# A nanobody against phosphoribosyl-dephospho-CoA transferase

We begin with a 124-residue nanobody, seated mainly by its CDR2 loop on phosphoribosyl-dephospho-CoA transferase from Oxalobacteraceae. Every structure and binding outcome here is computed, not measured.

The target: MSSVERHALVWLNDAGWSAAIAAARPEHQAALGQWQREDWPAVARRLDADAAPDEVCLGLPLPPDAHGTKVRIALRACATHIARTSDAIELKSALPAAGAWREHLATLCDEAPGLRVFGSLAMQALTGLRYVSPASDIDVLFRPASSQQLSEVVTRLVRNVEHLPLDGEIVFPGGAAVSWKEWRIATTHPAKVMVKELRTVRLADAASLLATLEEQ

The starting nanobody: QVQLQESGGGLVQTGGSLRLSCKASGRTFDLFNTAWSRQAPGKQREFVASIFWDGSITYYSGSVKGRFTVSRDNAKETVYLQMNDLKPEDSAVYYCAASEGGFGRKSVSRASYWGRGTQVTVSS

Predicted complex (target, then binder):
């Protein structure tokens, strides 16, 4: 059984693509064929309630259409249909695709090493297709090793929101993901935060999440 | 201005191996993704493999997957294509290309810079 975290990149083998295409709605089959031919990854998402024990749940986000509509094709794959996986790409890996954001993002990468990216910018970097629009966010992902590192990264993110439409998640040990914006507020006011996990969405106290960083 | 120079082509028997190099010279942009393409006589240029500027992601065409490996050494400003288990249908001029965008089969046409190519000939 593969432990595939949310936002992980998943490449299917040919048997996996054949199964996905056979299960897909006819209007999605061409896009799946393109993904197979280009060797592009799908993106891991929260598991469906009825997913089998060896299944991962994936999304295949299509580039926005002429009206800005975003289609995300839902897929499932069993372990034998997965060729390889990786974490979300590092933010620095996406710099060539960053357009007007490139200079500020390069500075952020230097100030806050270890940031990763998902969403529109990541897909644009991975595929070369146009995903980013004027309304797009930059969805960063960060897995802190300590409470001090977490505090430092959040400070850097706050300082950069003037120039960059930053959004995204802090992922605590065990896979508990919290919006970094919500985290910032919760550390100044006693409050619960919304936690996204592989199977559930729940509320938790910030202190309980900080405790996971001390367990190593 | 970036210049790209391929080397390592030649004549090889079926089942053999070659390693191509693509050396960047002149002013080099730090953030170029690099791709290999090839063109046989009478055919359209086709994508072979690509690699992100930092080496983090690689892509391969279906016809070379499992046989070819793309890699890069940024200290030497060089990208490599290791070609194993070569077949007569791999015979082509191999080109190196650089772009600020991602590379896939359809994104090769957006390359900002191209090399002159190196001939690979695979005999029966």
């Amino acid at each position: 059984m593969s432990s595939v975290e949310r936002h992980a990149l998943v490449w299917l083998n040919d048997a996996g693509w054949s199964a996905a295409i056979a299960a897909a709605r006819p209007e999605h089959q061409a896009a799946l064929g393109q993904w197979q031919r280009e060797d592009w990854p799908a993106v891991a998402r929260r598991l469906d309630a009825d997913a089998a024990p060896d299944e991962v749940c994936l999304g295949l986000p299509l580039p926005p259409d002429a009206h800005g509509t975003k289609v995300r094709i839902a897929l499932r794959a069993c372990a034998t249909h997965i060729a390889r996986t990786s974490d979300a790409i590092e933010l620095k890996s996406a710099l060539p695709a960053a357009g007007a954001w490139r200079e500020h993002l390069a500075t952020l990468c230097d100030e806050a090493p270890g940031l990763r990216v998902f969403g529109s910018l990541a897909m644009q970097a991975l595929t070369g297709l146009r995903y980013v629009s004027p309304a797009s966010d930059i969805d960063v992902l960060f897995r802190p090793a300590s409470s001090q590192q977490l505090s430092e990264v959040v400070t850097r993110l706050v300082r950069n929101v003037e120039h960059l439409p930053l959004d995204g998640e802090i992922v605590f040990p065990g896979g508990a993901a919290v919006s970094w914006k919500e985290w910032r507020i919760a550390t100044t006011h006693p409050a619960k935060v919304m936690v996204k996990e592989l199977r559930t969405v729940r509320l938790a106290d910030a202190a309980s999440l900080l405790a996971t960083l001390e367990e190593q | 201005q970036v210049q790209l120079q391929e080397s390592g082509g030649g004549l090889v028997q079926t089942g053999g191996s070659l390693r191509l190099s693509c050396k960047a010279s002149g002013r080099t942009f730090d953030l170029f993704n690099t791709a290999w393409s090839r063109q046989a006589p009478g055919k359209q240029r086709e994508f072979v493999a690509s690699i992100f500027w930092d080496g983090s992601i690689t892509y391969y065409s279906g016809s070379v997957k499992g046989r070819f490996t793309v890699s890069r050494d940024n200290a030497k400003e060089t990208v490599y294509l290791q070609m194993n288990d070569l077949k007569p249908e791999d015979s082509a001029v191999y080109y190196c290309a650089a772009s600020e965008g991602g590379f896939g089969r359809k994104s090769v046409s957006r390359a900002s810079y191209w090399g002159r190519g190196t001939q690979v000939t695979v005999s029966s």

Numbering is sequential along each chain, with no antibody scheme. In CDR2, Phe52 rests on the target's Ala125 and Leu126, Trp53 on Lys92 and Pro96, and Tyr59 on Asp39 and Trp40. From CDR3, Arg105 reaches the target's Glu38.

Each step alters the best design so far, which we call the parent. Substitutions are always in the nanobody.

## Asp54→Met

As for Asp54→Met, the binder ends up with far weaker predicted binding. In the parent, this CDR2 aspartate hydrogen-bonds to the target's Ser93. Methionine is a poor substitute for that polar partner, which may be why no reliable pose emerges.

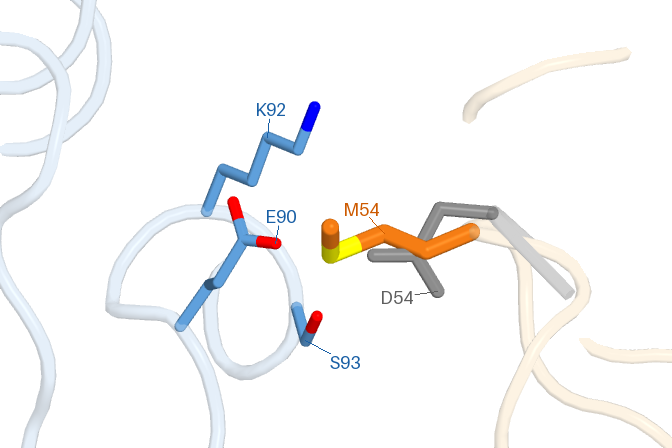
Asp54→Met on the parent's pose near Glu90, Lys92 and Ser93, with the old side chain gray, the new one orange and target residues blue. These views use one predicted model apiece and draw its polar contacts as dashes; the text goes by what most predictions agree on, which may be fewer bonds.

## Ser56→Asp/Ile57→Asp

For Ser56→Asp/Ile57→Asp, the computed verdict is strongly destabilizing for binding. Ser56 also hydrogen-bonds to the target's Ser93, while Ile57 lies against Trp11, Ile89 and Leu126. The variant cannot be placed with confidence. Charge on that hydrophobic patch is a plausible cause, though neither substitution is tested alone.

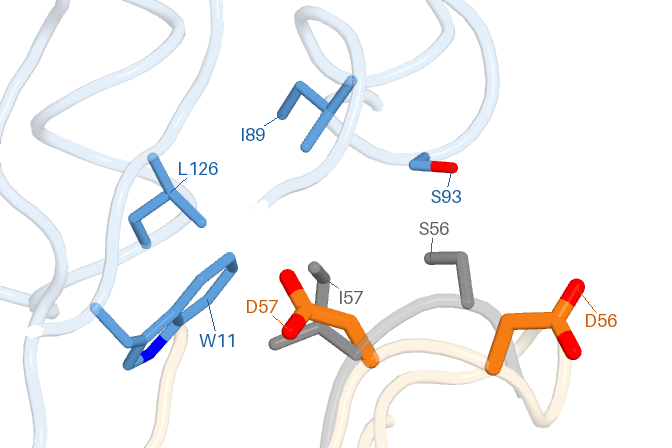
Ser56→Asp/Ile57→Asp on the parent's pose, with the target's Trp11, Ile89, Ser93 and Leu126.

## Gly102→Lys

In the model, Gly102→Lys appears to compromise binding severely. This CDR3 glycine grazes the target's Ala125 and Gly128, and with lysine the pose becomes uncertain. Perhaps a long, charged side chain does not fit there.

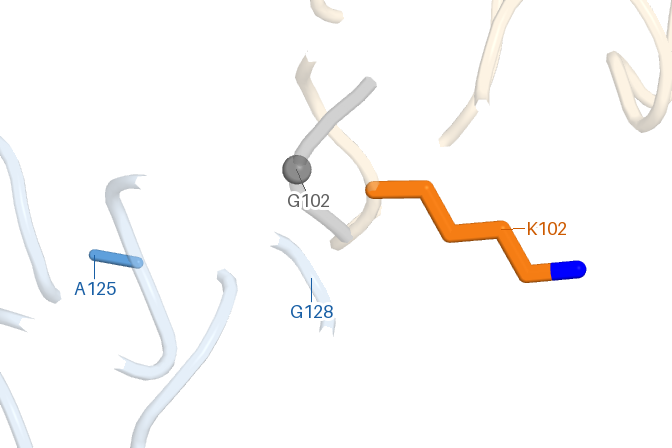
Gly102→Lys beside the target's Ala125 and Gly128.

## Glu100→Gln/Lys106→Glu

After Glu100→Gln/Lys106→Glu, the expected affinity is much lower. Within CDR3, Glu100 sits lightly against the target's Pro96 and Arg102, and Lys106 against Glu38. We get no dependable pose, but notice the charges: we remove an acid near an arginine and add one near a glutamate. Either could hurt.

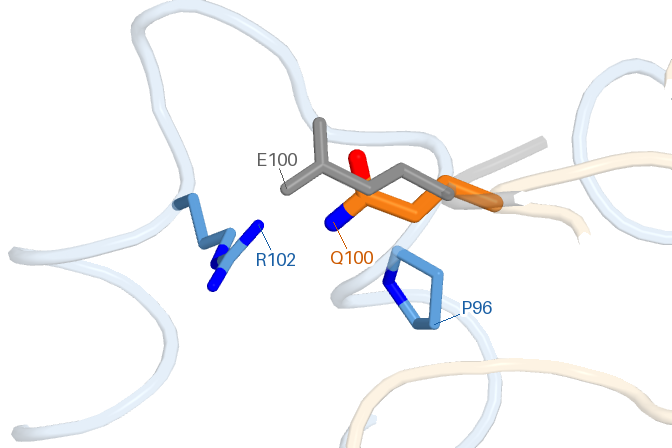
Glu100→Gln near the target's Pro96 and Arg102.

## Asn33→Gln

With Asn33→Gln, the binder ends up binding worse in the prediction. Asn33, in CDR1, brushes the target's Pro96, whereas glutamine finds no lasting partner. The pose shifts: CDR1 gains contacts with the target's Arg102 and Pro96, but Ser56 leaves Ser93, and Ile57 leaves Ile89 and Leu126. The trade seems unfavorable, so our parent is still the starting design.

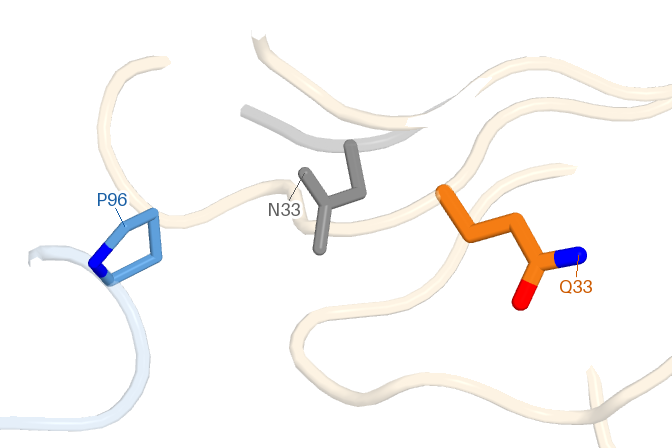
Asn33→Gln beside the target's Pro96.

## Lys106→Arg/Ser107→Asn

For Lys106→Arg/Ser107→Asn, the computed verdict is stabilizing for binding. Lys106 only skimmed the target's Glu38, and Ser107 had no regular partner. Now both positions hydrogen-bond to Glu38 through their backbones, and Arg106 leans on the target's Arg37. The pose moves, costing Ile57 its hydrophobic contacts while Gly102 gains a backbone bond to the target's Ala125. A better-seated CDR3 may outweigh the loss. We carry both substitutions forward.

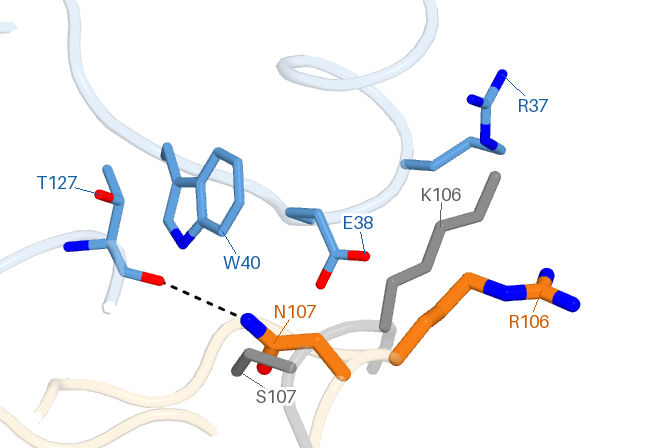
Lys106→Arg/Ser107→Asn, with the old binder laid onto the new pose, near the target's Arg37, Glu38, Trp40 and Thr127.

## Gly104→Trp

By prediction, Gly104→Trp appears to weaken binding sharply. The glycine lies just within reach of the target's Glu38 and Trp40, yet the much larger tryptophan makes no consistent contact. The binder shifts, and although Ile57 and Tyr59 recover some contacts, Glu100 loses its salt bridge to the target's Arg102. CDR3 may need glycine's small size or flexibility here.

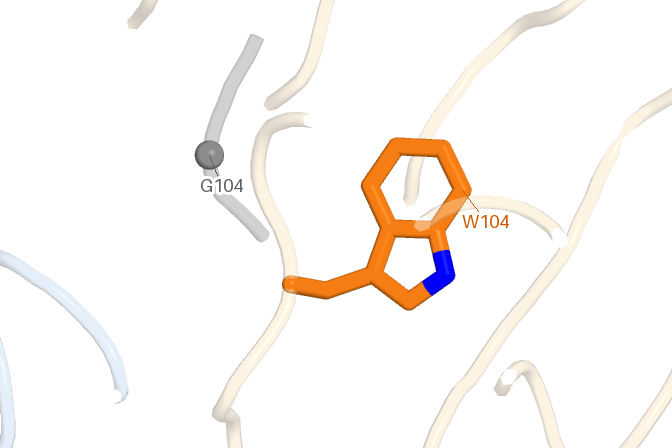
Gly104→Trp, with the old binder laid onto the new pose and no target residue close enough to draw.

## Tyr59→Phe

After Tyr59→Phe, the predicted affinity is higher. In this parent, the CDR2 tyrosine only skirts the target's Asp39, Trp40 and their neighbors. Phenylalanine settles against Asp39, Trp40 and Leu126. As the pose adjusts, Ile57 regains the target's Trp11, though CDR3 gives up some contacts. Removing the hydroxyl probably lets the ring sit more snugly. This becomes the parent.

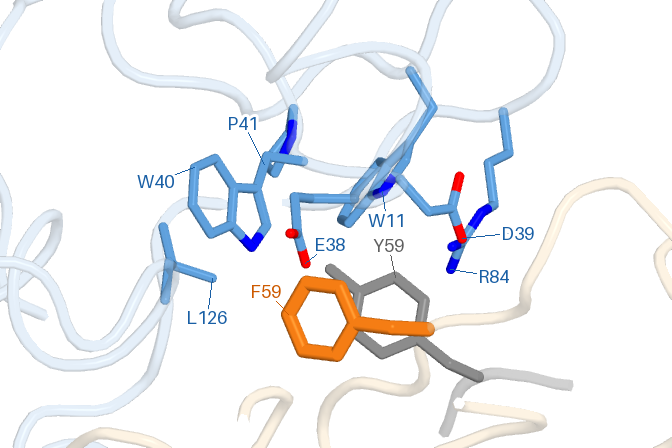
Tyr59→Phe among target residues including Asp39, Trp40 and Leu126.

## Phe59→Tyr/Arg105→Gly

As for Phe59→Tyr/Arg105→Gly, the binder ends up with poorer modelled binding. Tyrosine keeps the target's Asp39 and Trp40 but swaps packing on Leu126 for a hydrogen bond to its backbone. Arg105 had no stable contact in this parent, and glycine makes only faint ones. The result agrees with the previous step, although the glycine may contribute. We discard both.

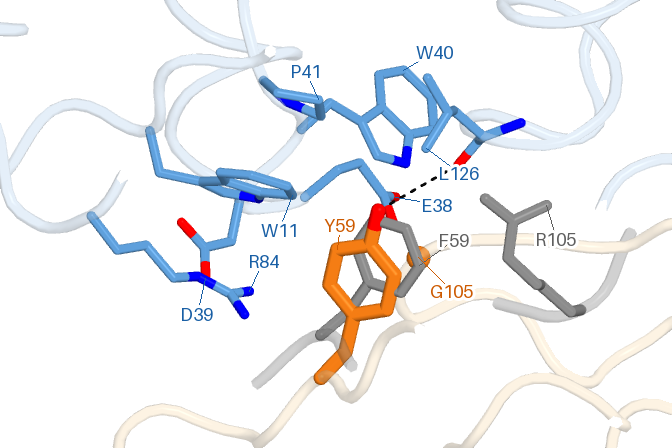
Phe59→Tyr/Arg105→Gly near the target's Glu38, Asp39, Trp40 and Leu126.

## Gly102→Ala/Phe103→Leu

For Gly102→Ala/Phe103→Leu, the computed verdict is strongly stabilizing for binding. Position 102 moves from light contact with the target's Pro96, Ala97 and Gln124 to equally light contact with Ala125 through Gly128. Phe103 grazed the target's Gly128, and leucine has no steady partner. Nearby, Arg105 gains packing on Arg37, and Arg106 a backbone bond to Glu38.

These contacts hardly explain so large a gain. CDR3 may adopt a more suitable shape, but we cannot credit either substitution alone. Both join the parent.

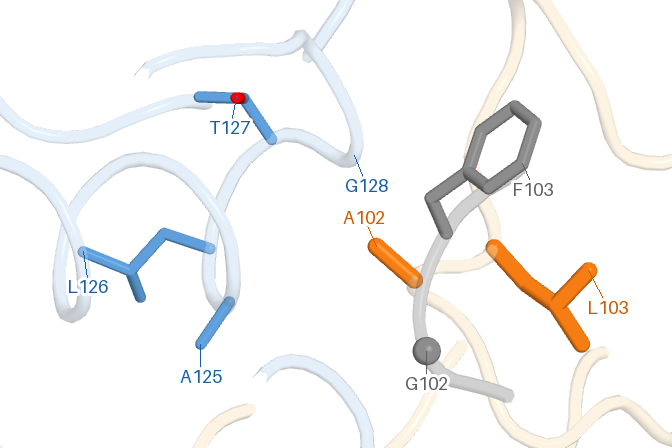
Gly102→Ala/Phe103→Leu, with the old binder laid onto the new pose, beside the target's Ala125, Leu126, Thr127 and Gly128.

## Phe59→Trp

In the model, Phe59→Trp appears to undermine binding badly. The larger ring keeps the target's Asp39 and Leu126 but loses Trp40, and the binder's Trp53 loses its bond to the Lys92 backbone. Tryptophan seems too bulky to sit as phenylalanine does.

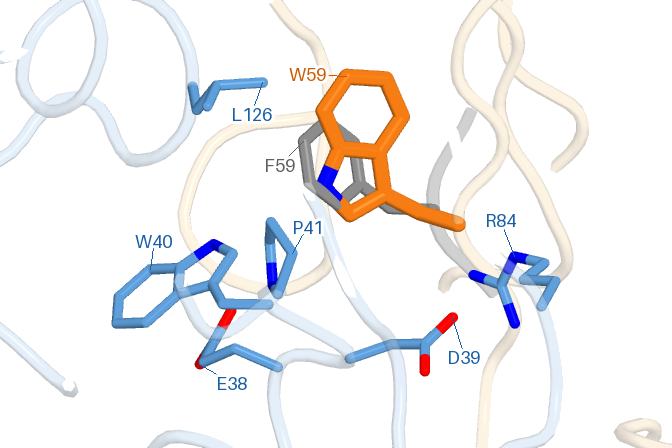
Phe59→Trp near the target's Asp39, Trp40 and Leu126.

## Phe59→Leu

After Phe59→Leu, the expected affinity is lower. Leucine holds the target's Asp39 and Trp40 but no longer packs against Leu126. Being hydrophobic is apparently not enough: the side chain also has to span the site.

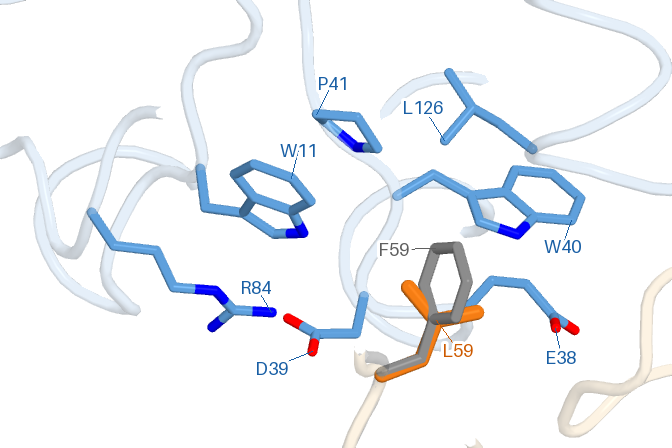
Phe59→Leu near the target's Asp39, Trp40 and Leu126.

## Ile57→Glu/Phe59→Asn

With Ile57→Glu/Phe59→Asn, the binder ends up far worse in predicted binding. In the parent, these residues together cover the target's Trp11, Asp39, Trp40, Ile89 and Leu126. Once both are polar, no trustworthy pose is found, probably because this largely hydrophobic surface loses its partners.

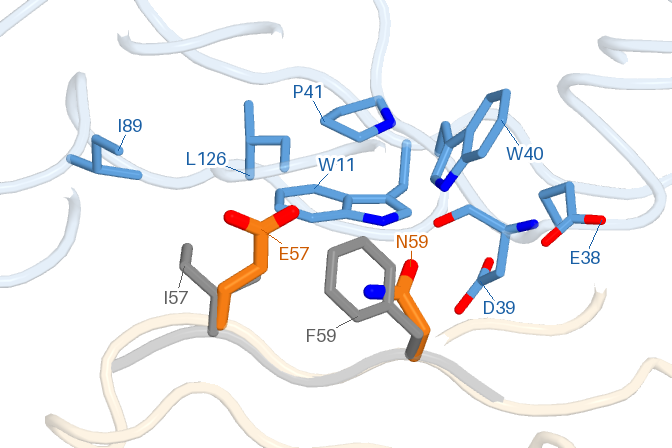
Ile57→Glu/Phe59→Asn on the parent's pose, with the target's Trp11, Trp40, Ile89 and Leu126.

## Phe52→Ile/Glu100→Phe

For Phe52→Ile/Glu100→Phe, the computed verdict is destabilizing for binding. Phe52 lay against the target's Ser93, Ala125 and Leu126, while isoleucine only brushes Ser93. Phe100 packs against the target's Pro96 and Arg102, but the glutamate's salt bridge is gone. The binder's Trp53 also loses its bonds to the target backbone. Any of these losses could matter, and the parent stays.

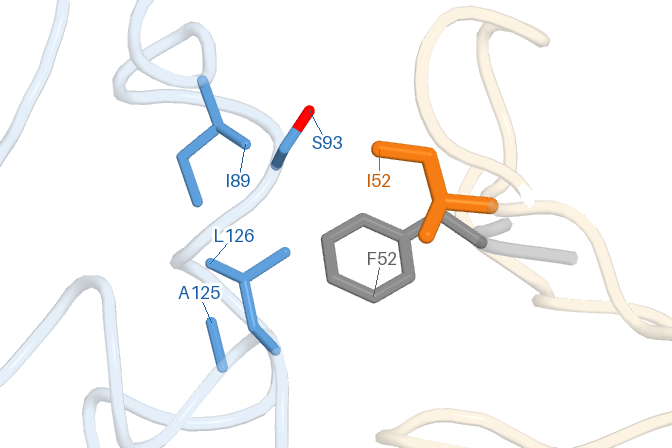
Phe52→Ile near the target's Ile89, Ser93, Ala125 and Leu126.

## Phe59→Val/Arg105→Lys

By prediction, Phe59→Val/Arg105→Lys appears to cost a great deal of binding. Valine gives up phenylalanine's packing and merely grazes the target's Glu38 and Asp39. Lys105 keeps the backbone bond to Glu38 but loses arginine's packing on Arg37. A side chain too short at 59 fits what leucine showed, though lysine may share the blame.

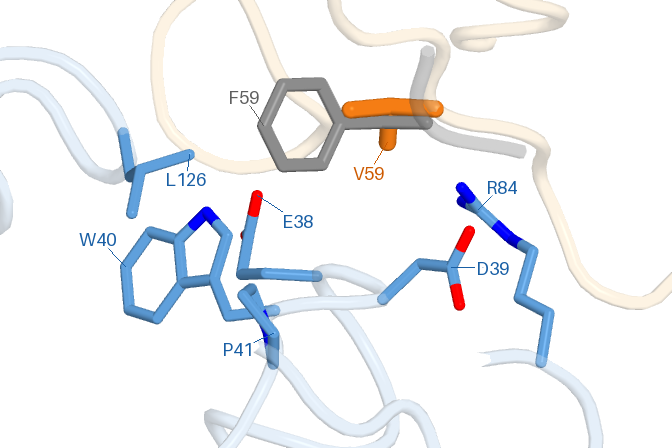
Phe59→Val near the target's Glu38, Asp39, Trp40 and Leu126.

## Phe52→Met/Arg106→Asn

After Phe52→Met/Arg106→Asn, the predicted affinity is about the same. Methionine keeps the target's Ser93 and Ala125 but loses Leu126. Asn106 retains the contacts with Glu38 and Trp40, trading Leu129 for a hydrogen bond to the Thr127 backbone, and the binder's Arg105 gains a salt bridge to Glu38. Gains and losses may cancel, and we keep the parent.

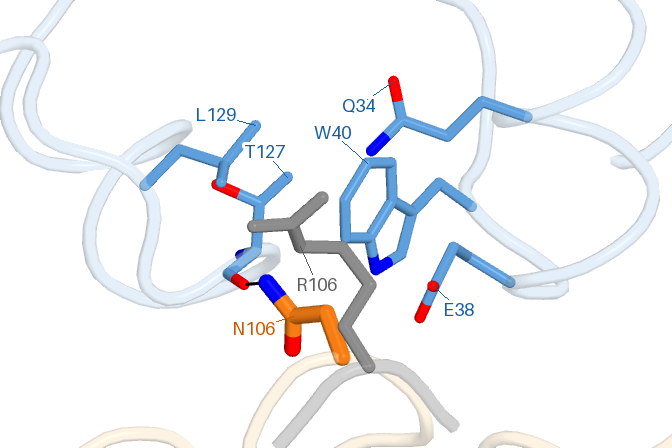
Arg106→Asn near the target's Glu38, Trp40, Thr127 and Leu129.

## The resulting design

The best design carries Tyr59→Phe/Gly102→Ala/Phe103→Leu/Lys106→Arg/Ser107→Asn. It is predicted to bind far better than the start, with a confidently modelled interface.

Its sequence: QVQLQESGGGLVQTGGSLRLSCKASGRTFDLFNTAWSRQAPGKQREFVASIFWDGSITFYSGSVKGRFTVSRDNAKETVYLQMNDLKPEDSAVYYCAASEGALGRRNVSRASYWGRGTQVTVSS

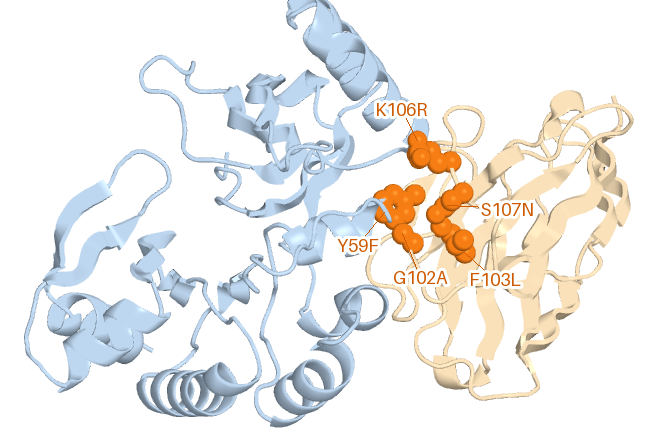
The whole final complex, with the target pale blue, the binder pale orange and side chains that differ from the start as orange spheres.

## What this target wants

So what do the predictions favor? CDR2 carries much of the interface, with hydrophobic side chains at 52, 57 and 59 gathered around the target's Leu126. At 59, phenylalanine bridges the target's Asp39, Trp40 and Leu126, and does better than tyrosine, tryptophan or leucine. Toward the helix bearing Ser93, the models favor keeping Trp53 and the short hydrogen-bonding side chains of Asp54 and Ser56.

In CDR3, the favored design has Glu100 facing the target's Arg102, small residues at 102 and 104, and leucine at 103, tested only together with Ala102. Arg105 and Arg106 hold the target's Glu38 through their backbones, and asparagine at 106 is tolerated alongside Met52.

The predictions argue against methionine at 54, glutamine at 33, lysine at 102 and tryptophan at 104. On evidence from paired substitutions, they also discourage acids at 57 or 106, and small or polar side chains at 59.